Substitutions in a minibinder against a KOW domain-containing protein

The target, a KOW domain-containing protein from Synergistota (possibly a single domain): MGVTSPIQDERYRAGEIVIVRRGKYAGKPFAVVGRDDGRILIANGAEYKAAKPKRKNVIHLQQTHYYLEDVAGRVAGGKPLDNGWLMQKISHVLENSGTSCRQEDETA

The starting binder, 90 residues long: MNVSKSNKFRFWATLTNFKQASKKERKRIKKELYKIIKEIIKEASPSDRKEIRKYLRKAIKYDKPYSLSKSKKDLEKIFKEFLNYLKSKQ

Structure prediction before any mutation:
Amino acid sequence: MGVTSPIQDERYRAGEIVIVRRGKYAGKPFAVVGRDDGRILIANGAEYKAAKPKRKNVIHLQQTHYYLEDVAGRVAGGKPLDNGWLMQKISHVLENSGTSCRQEDETA
Amino acid sequence: MNVSKSNKFRFWATLTNFKQASKKERKRIKKELYKIIKEIIKEASPSDRKEIRKYLRKAIKYDKPYSLSKSKKDLEKIFKEFLNYLKSKQ
Repeated sequence: MGVTSPIQDERYRAGEIVIVRRGKYAGKPFAVVGRDDGRILIANGAEYKAAKPKRKNVIHLQQTHYYLEDVAGRVAGGKPLDNGWLMQKISHVLENSGTSCRQEDETA
Repeated sequence: MNVSKSNKFRFWATLTNFKQASKKERKRIKKELYKIIKEIIKEASPSDRKEIRKYLRKAIKYDKPYSLSKSKKDLEKIFKEFLNYLKSKQ
């Protein structure tokens, strides 16, 4: 009963794409790159660069449950996140997401 | 069409959440879907706006107080058709 697992929250894991709900960048997607004391660290390599991610309260984020495995792997491995690389990964998701929605039910 | 890639992705992501939502969360996520469609209308060209309003009206028509499970399936179909429309307009 008393087990505490500060990283057991399946939501907002590294590599998840989230949508900011409020502020200058409302409606824009970002990747989760870490946590800081109950806040979620997000970056996209552009507005929020990987070396200086933005801290966000979870109430300001919409989860998508879409995970970038490459981002998750680099964060877990302690590897640096290149801004251009991160921008490219997110841009690719934006370009391909509609195709995924139409066909994902049947993909092996 | 003037709809940004971010708004297309936002709608897709929200629809995915709607399909997976519990009954408790379904109404809130549905309201988000309507909000996104209205935002897309504001950014769309006049001709696209007219067509997008048709999808919004159809969704509202099927959102009448009857069986929630039937309403969910009908709404999912309409929202999928709208997403396909957005993709066809690139």

The binder's first helix lies across target strands bearing Ile17, Ile19 and Gln62, and reaches a target helix at Leu94 and Glu95. Its second helix meets target Arg21, and its fourth meets the target's Gly98 loop. All structures and outcomes here are computed predictions, unverified by measurement. Each mutant is made from, and compared with, the running best, initially the starting binder.

Problem: Is R10W a good or bad idea for binding?

Solution: Neither, really; predicted binding holds steady. Like arginine, binder Trp10 rests on target Ile19 and Gly27. It adds a hydrogen bond to target Gln62, while binder Lys87 loses its packing against target Gly98. Arginine stays.

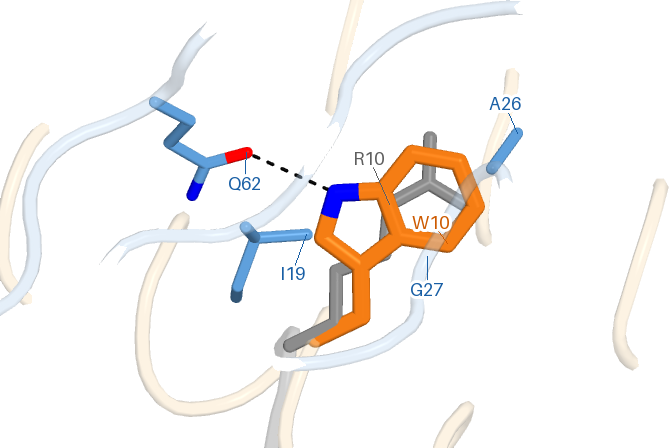
R10W with target Ile19, Gly27 and Gln62, showing the old side chain in gray, the new in orange and target residues in blue. The close-ups each come from a single predicted structure, whose polar contacts are dashed; some don't hold up in repeat predictions, and the text doesn't count them.

Problem: What would you expect from A13N+K87W?

Solution: Expect weaker binding. Binder Ala13 originally sits against target Thr64, and binder Lys87 hydrogen-bonds to the target's Gly98 backbone. The mutant cannot be placed reliably, and neither substitution can be blamed alone. Both are dropped.

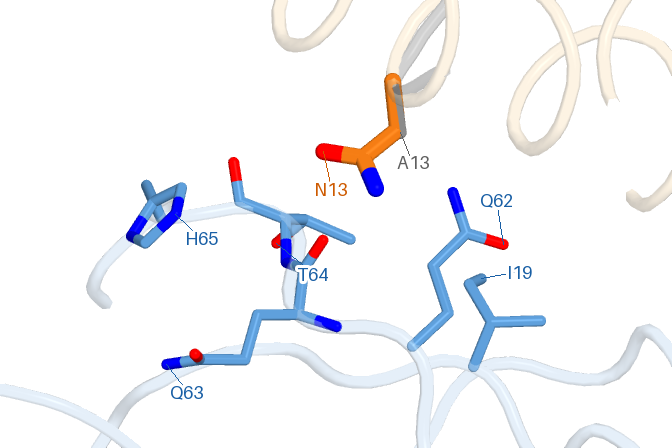
A13N overlaid on the earlier pose, with target Ile19 and Thr64.

Problem: Would S6Q make binding worse or better?

Solution: Better, by prediction. Binder Ser6, in the first helix, only grazes the target. The longer glutamine lies along target Gly27, Lys28 and Pro29 and hydrogen-bonds to the Gly27 backbone, so reach probably explains the gain. Binder Asn17 also gains a hydrogen bond to target Gln62. S6Q joins the running best.

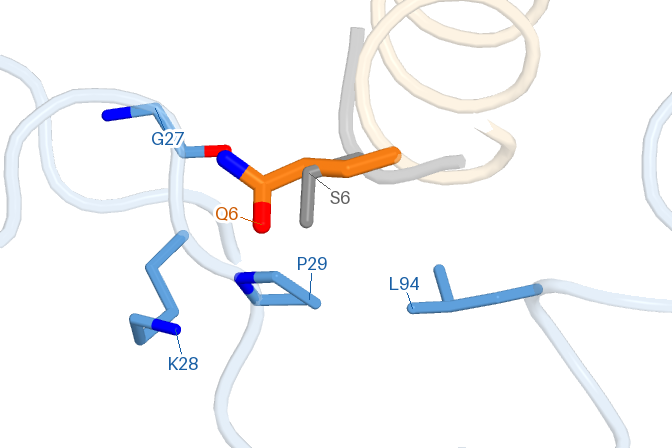
S6Q with target Gly27, Lys28 and Pro29.

Problem: Assume A13L is introduced. Is binding predicted to drop?

Solution: Yes, sharply. No dependable binding arrangement emerges, perhaps because the space against target Thr64 fits a methyl group but not leucine. The binder keeps Ala13.

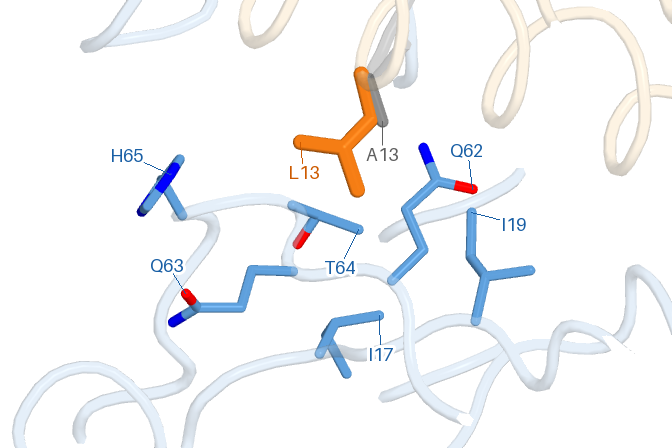
A13L overlaid on the earlier pose, with target Ile19 and Thr64.

Problem: Say we introduce K5R. Gain, loss or no real change?

Solution: No real change is predicted. Binder Lys5 touches target Leu94 and forms a salt bridge with target Glu95. With arginine, the binder shifts and this position retains only packing against Glu95, suggesting that the bridge is dispensable. Lysine stays.

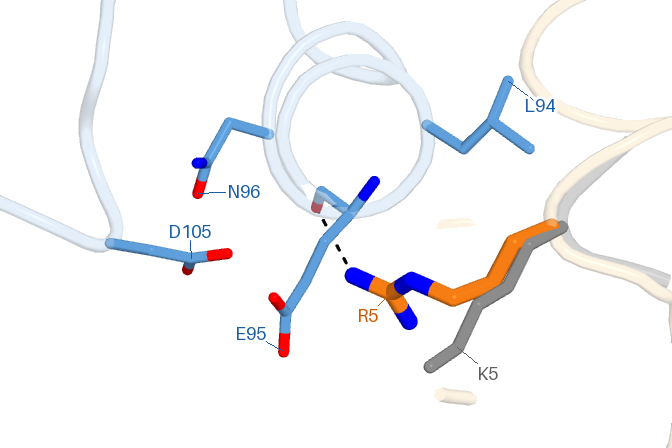
K5R with target Leu94 and Glu95.

Problem: Which way does affinity move with K5M+F9V?

Solution: Predicted affinity moves far downward. Binder Phe9 normally nestles among target Ile17, Ile19, Thr64, Val93, Leu94 and Ser97. Valine may underfill this largely hydrophobic pocket, and methionine cannot form lysine's salt bridge. The mutant's placement is uncertain and the effects cannot be separated. Neither is kept.

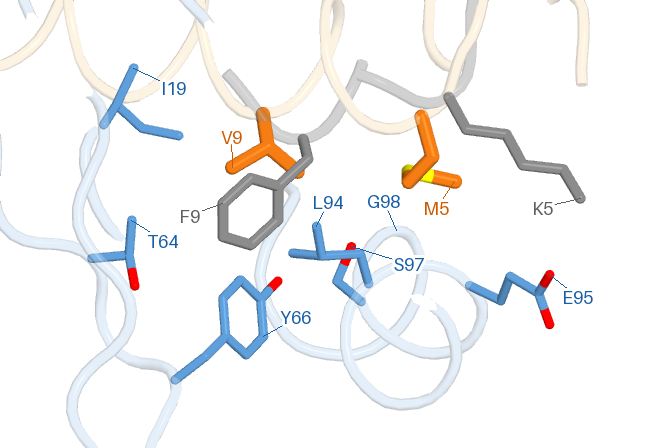
K5M+F9V with target Ile19, Leu94 and Glu95.

Problem: Is F9W a good or bad idea?

Solution: A bad one; predicted binding falls steeply. Tryptophan is aromatic too, but its larger ring system may not fit between the target's strands and helix. No trustworthy complex is available to confirm this. Binder Phe9 stays.

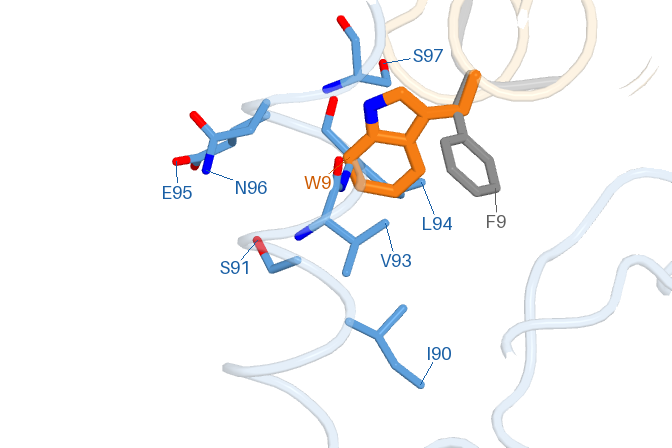
F9W overlaid on the earlier pose, with target Val93, Leu94 and Ser97.

Problem: What would you expect from K5A+F9I?

Solution: Expect much weaker binding. Alanine gives up the charge facing target Glu95, and isoleucine replaces the pocket's flat ring with a smaller, branched group. Losing the ring is a plausible cause, but it is not tested alone and the new contacts are unresolved. Both are discarded.

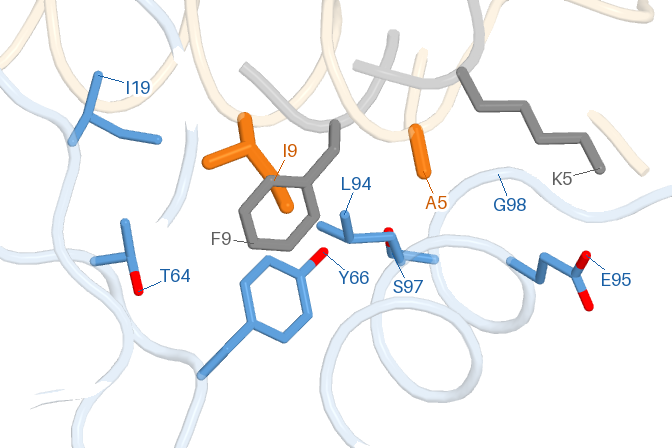
K5A+F9I with target Ile19, Leu94 and Glu95.

Problem: Would N17Y make binding worse or better?

Solution: Far worse, as modelled. Binder Asn17 hydrogen-bonds to target Gln62 and the backbone of target Gln63. Bulky tyrosine probably cannot reproduce the small amide's geometry, and the mutant finds no convincing fit. Asparagine stays.

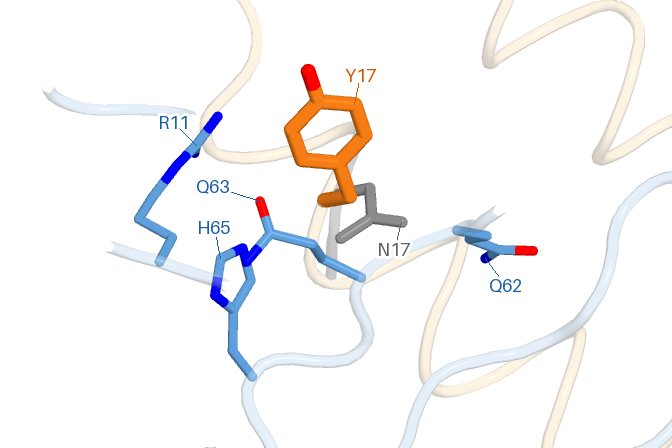
N17Y overlaid on the earlier pose, with target Gln62 and Gln63.

Problem: Assume A13Y is introduced. Is binding predicted to drop?

Solution: Yes, heavily. As with leucine, the binder has no clear placement, which supports the inference that its helix passes too close to target Thr64 for a large side chain. Alanine stays.

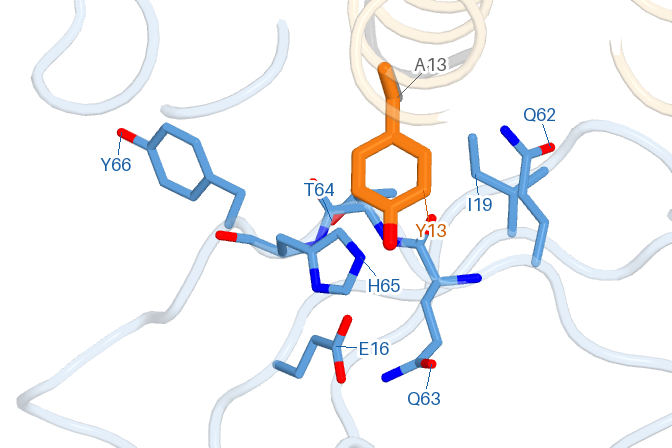
A13Y overlaid on the earlier pose, with target Thr64 and His65.

Problem: Say we introduce N17Y+Q20E. Gain, loss or no real change?

Solution: A large predicted loss. Binder Gln20 only brushes target His65, and an acid there fails to restore a well-defined complex. N17Y is damaging enough alone to account for the result. Neither is kept.

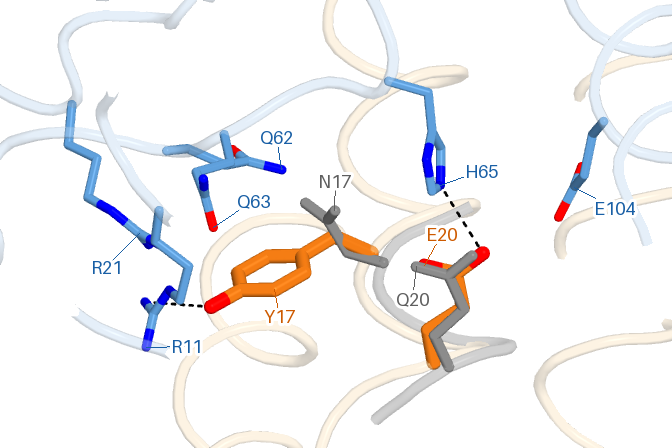
N17Y+Q20E with target Gln62, Gln63 and His65.

Problem: Which way does affinity move with K8R?

Solution: Upward, by prediction. Binder Lys8, in the first helix, scarcely reaches target Ser97. Arginine hydrogen-bonds to the backbone of target Leu94 and Glu95, where its broad guanidinium group may suit carbonyls at the helix end. K8R joins the running best.

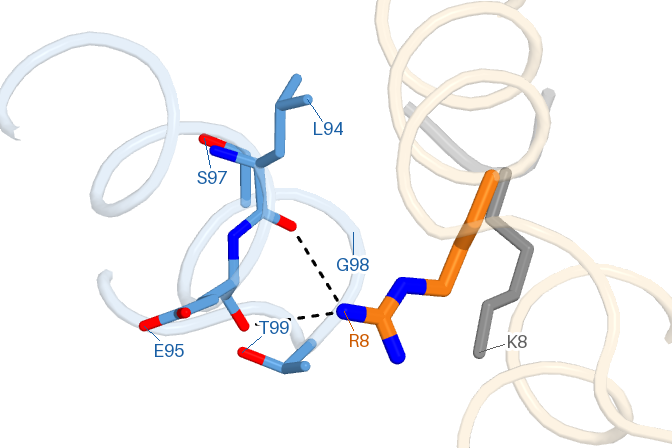
K8R with target Leu94, Glu95 and Ser97.

Problem: Is Q6S a good or bad idea?

Solution: A bad one; computed binding drops greatly. Returning to short serine gives up the hydrogen bond to target Gly27 and the close fit along target Gly27 to Pro29. Binder Asn17 also loses its bond to target Gln62. Glutamine stays.

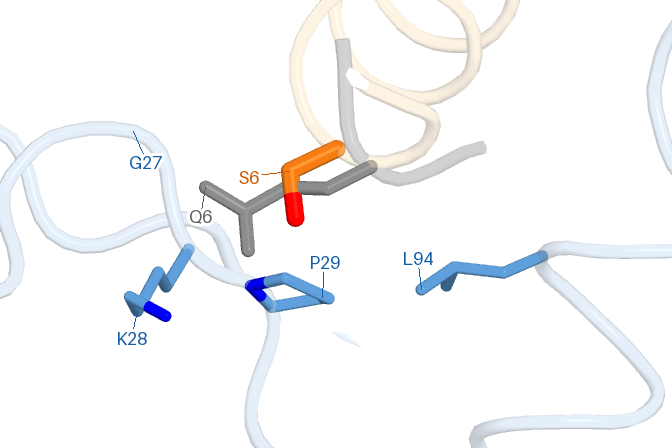
Q6S with target Gly27, Lys28 and Pro29.

Problem: What would you expect from L83F?

Solution: Expect stronger binding. Binder Leu83, in the fourth helix, hardly meets target Gly98, whereas phenylalanine lies against it, plausibly because glycine leaves its backbone open to a flat ring. Elsewhere, binder Phe9 gains packing and binder Trp12 a hydrogen bond with target Tyr66, and binder Thr16 meets target His65, although binder Asn17 loses its bond to target Gln62. L83F is carried forward.

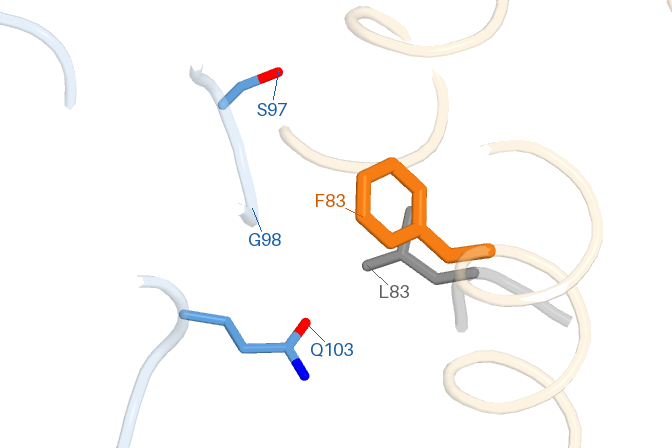
L83F with target Ser97 and Gly98.

Problem: Would E32D make binding worse or better?

Solution: Neither, as modelled. Both acids form a salt bridge from the binder's second helix to target Arg21, so length seems to matter little. The running best keeps glutamate.

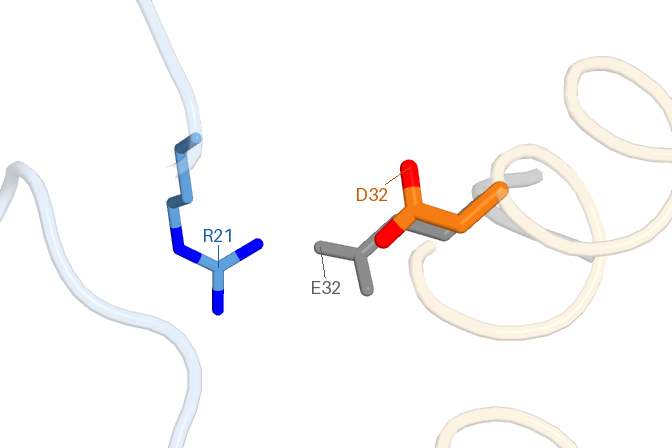
E32D with target Arg21.

Problem: Assume R8L is introduced. Is binding predicted to drop?

Solution: No, it is predicted to stay level. In the current running best, Arg8 only skims target Leu94 and Glu95, so there may be little to lose. Leucine makes no lasting contact, while binder Lys87 gains a hydrogen bond to the target's Ser97 backbone. Arginine stays.

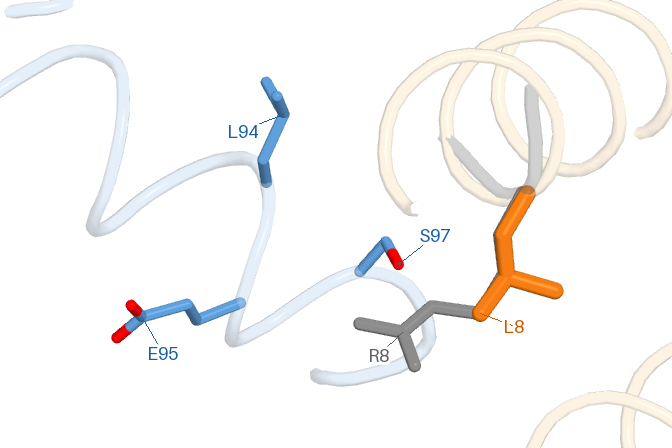
R8L with target Leu94, Glu95 and Ser97.

Problem: Say we introduce R10H+E32D. Gain, loss or no real change?

Solution: A predicted gain, and both are kept. Binder His10 still rests on target Ile19 and Gly27 and adds a hydrogen bond to target Gln62, while binder Asp32 preserves the salt bridge. Binder Asn17 trades a hydrogen bond with target His65 for one with Gln62, and binder Lys87 bonds to the target's Ser97 backbone. Since E32D alone is neutral, histidine probably drives the gain. Tryptophan also bonds to target Gln62 without benefit, however, so that contact is not a full explanation.

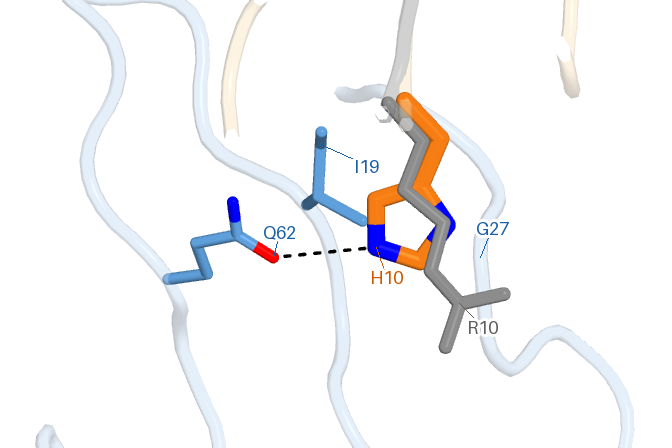
R10H with target Ile19, Gly27 and Gln62.

The overall best carries S6Q+K8R+R10H+E32D+L83F, has a confidently modelled interface and is predicted to bind far better than the start: MNVSKQNRFHFWATLTNFKQASKKERKRIKKDLYKIIKEIIKEASPSDRKEIRKYLRKAIKYDKPYSLSKSKKDLEKIFKEFFNYLKSKQ

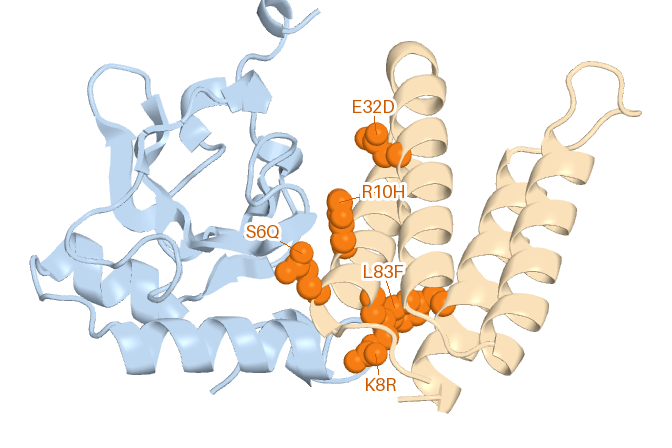
The final complex, with the target pale blue, the binder pale orange and side chains that differ from the start as orange spheres.

The predictions favor an interface carried by the binder's first helix: Phe9 in the hydrophobic pocket, small Ala13 against target Thr64, Gln6 reaching the target's Gly27 backbone, and compact, polar His10 and Asn17 bonding to target Gln62. Around this core, they favor binder Phe83 against target Gly98 and accept either acid at binder position 32. Binder Arg8 helps in one setting but is replaceable in another, and position 5 takes lysine or arginine. They argue against enlarging binder Ala13, shortening Gln6 to serine, putting tyrosine at position 17, or exchanging Phe9 for tryptophan or, probably, a smaller branched side chain.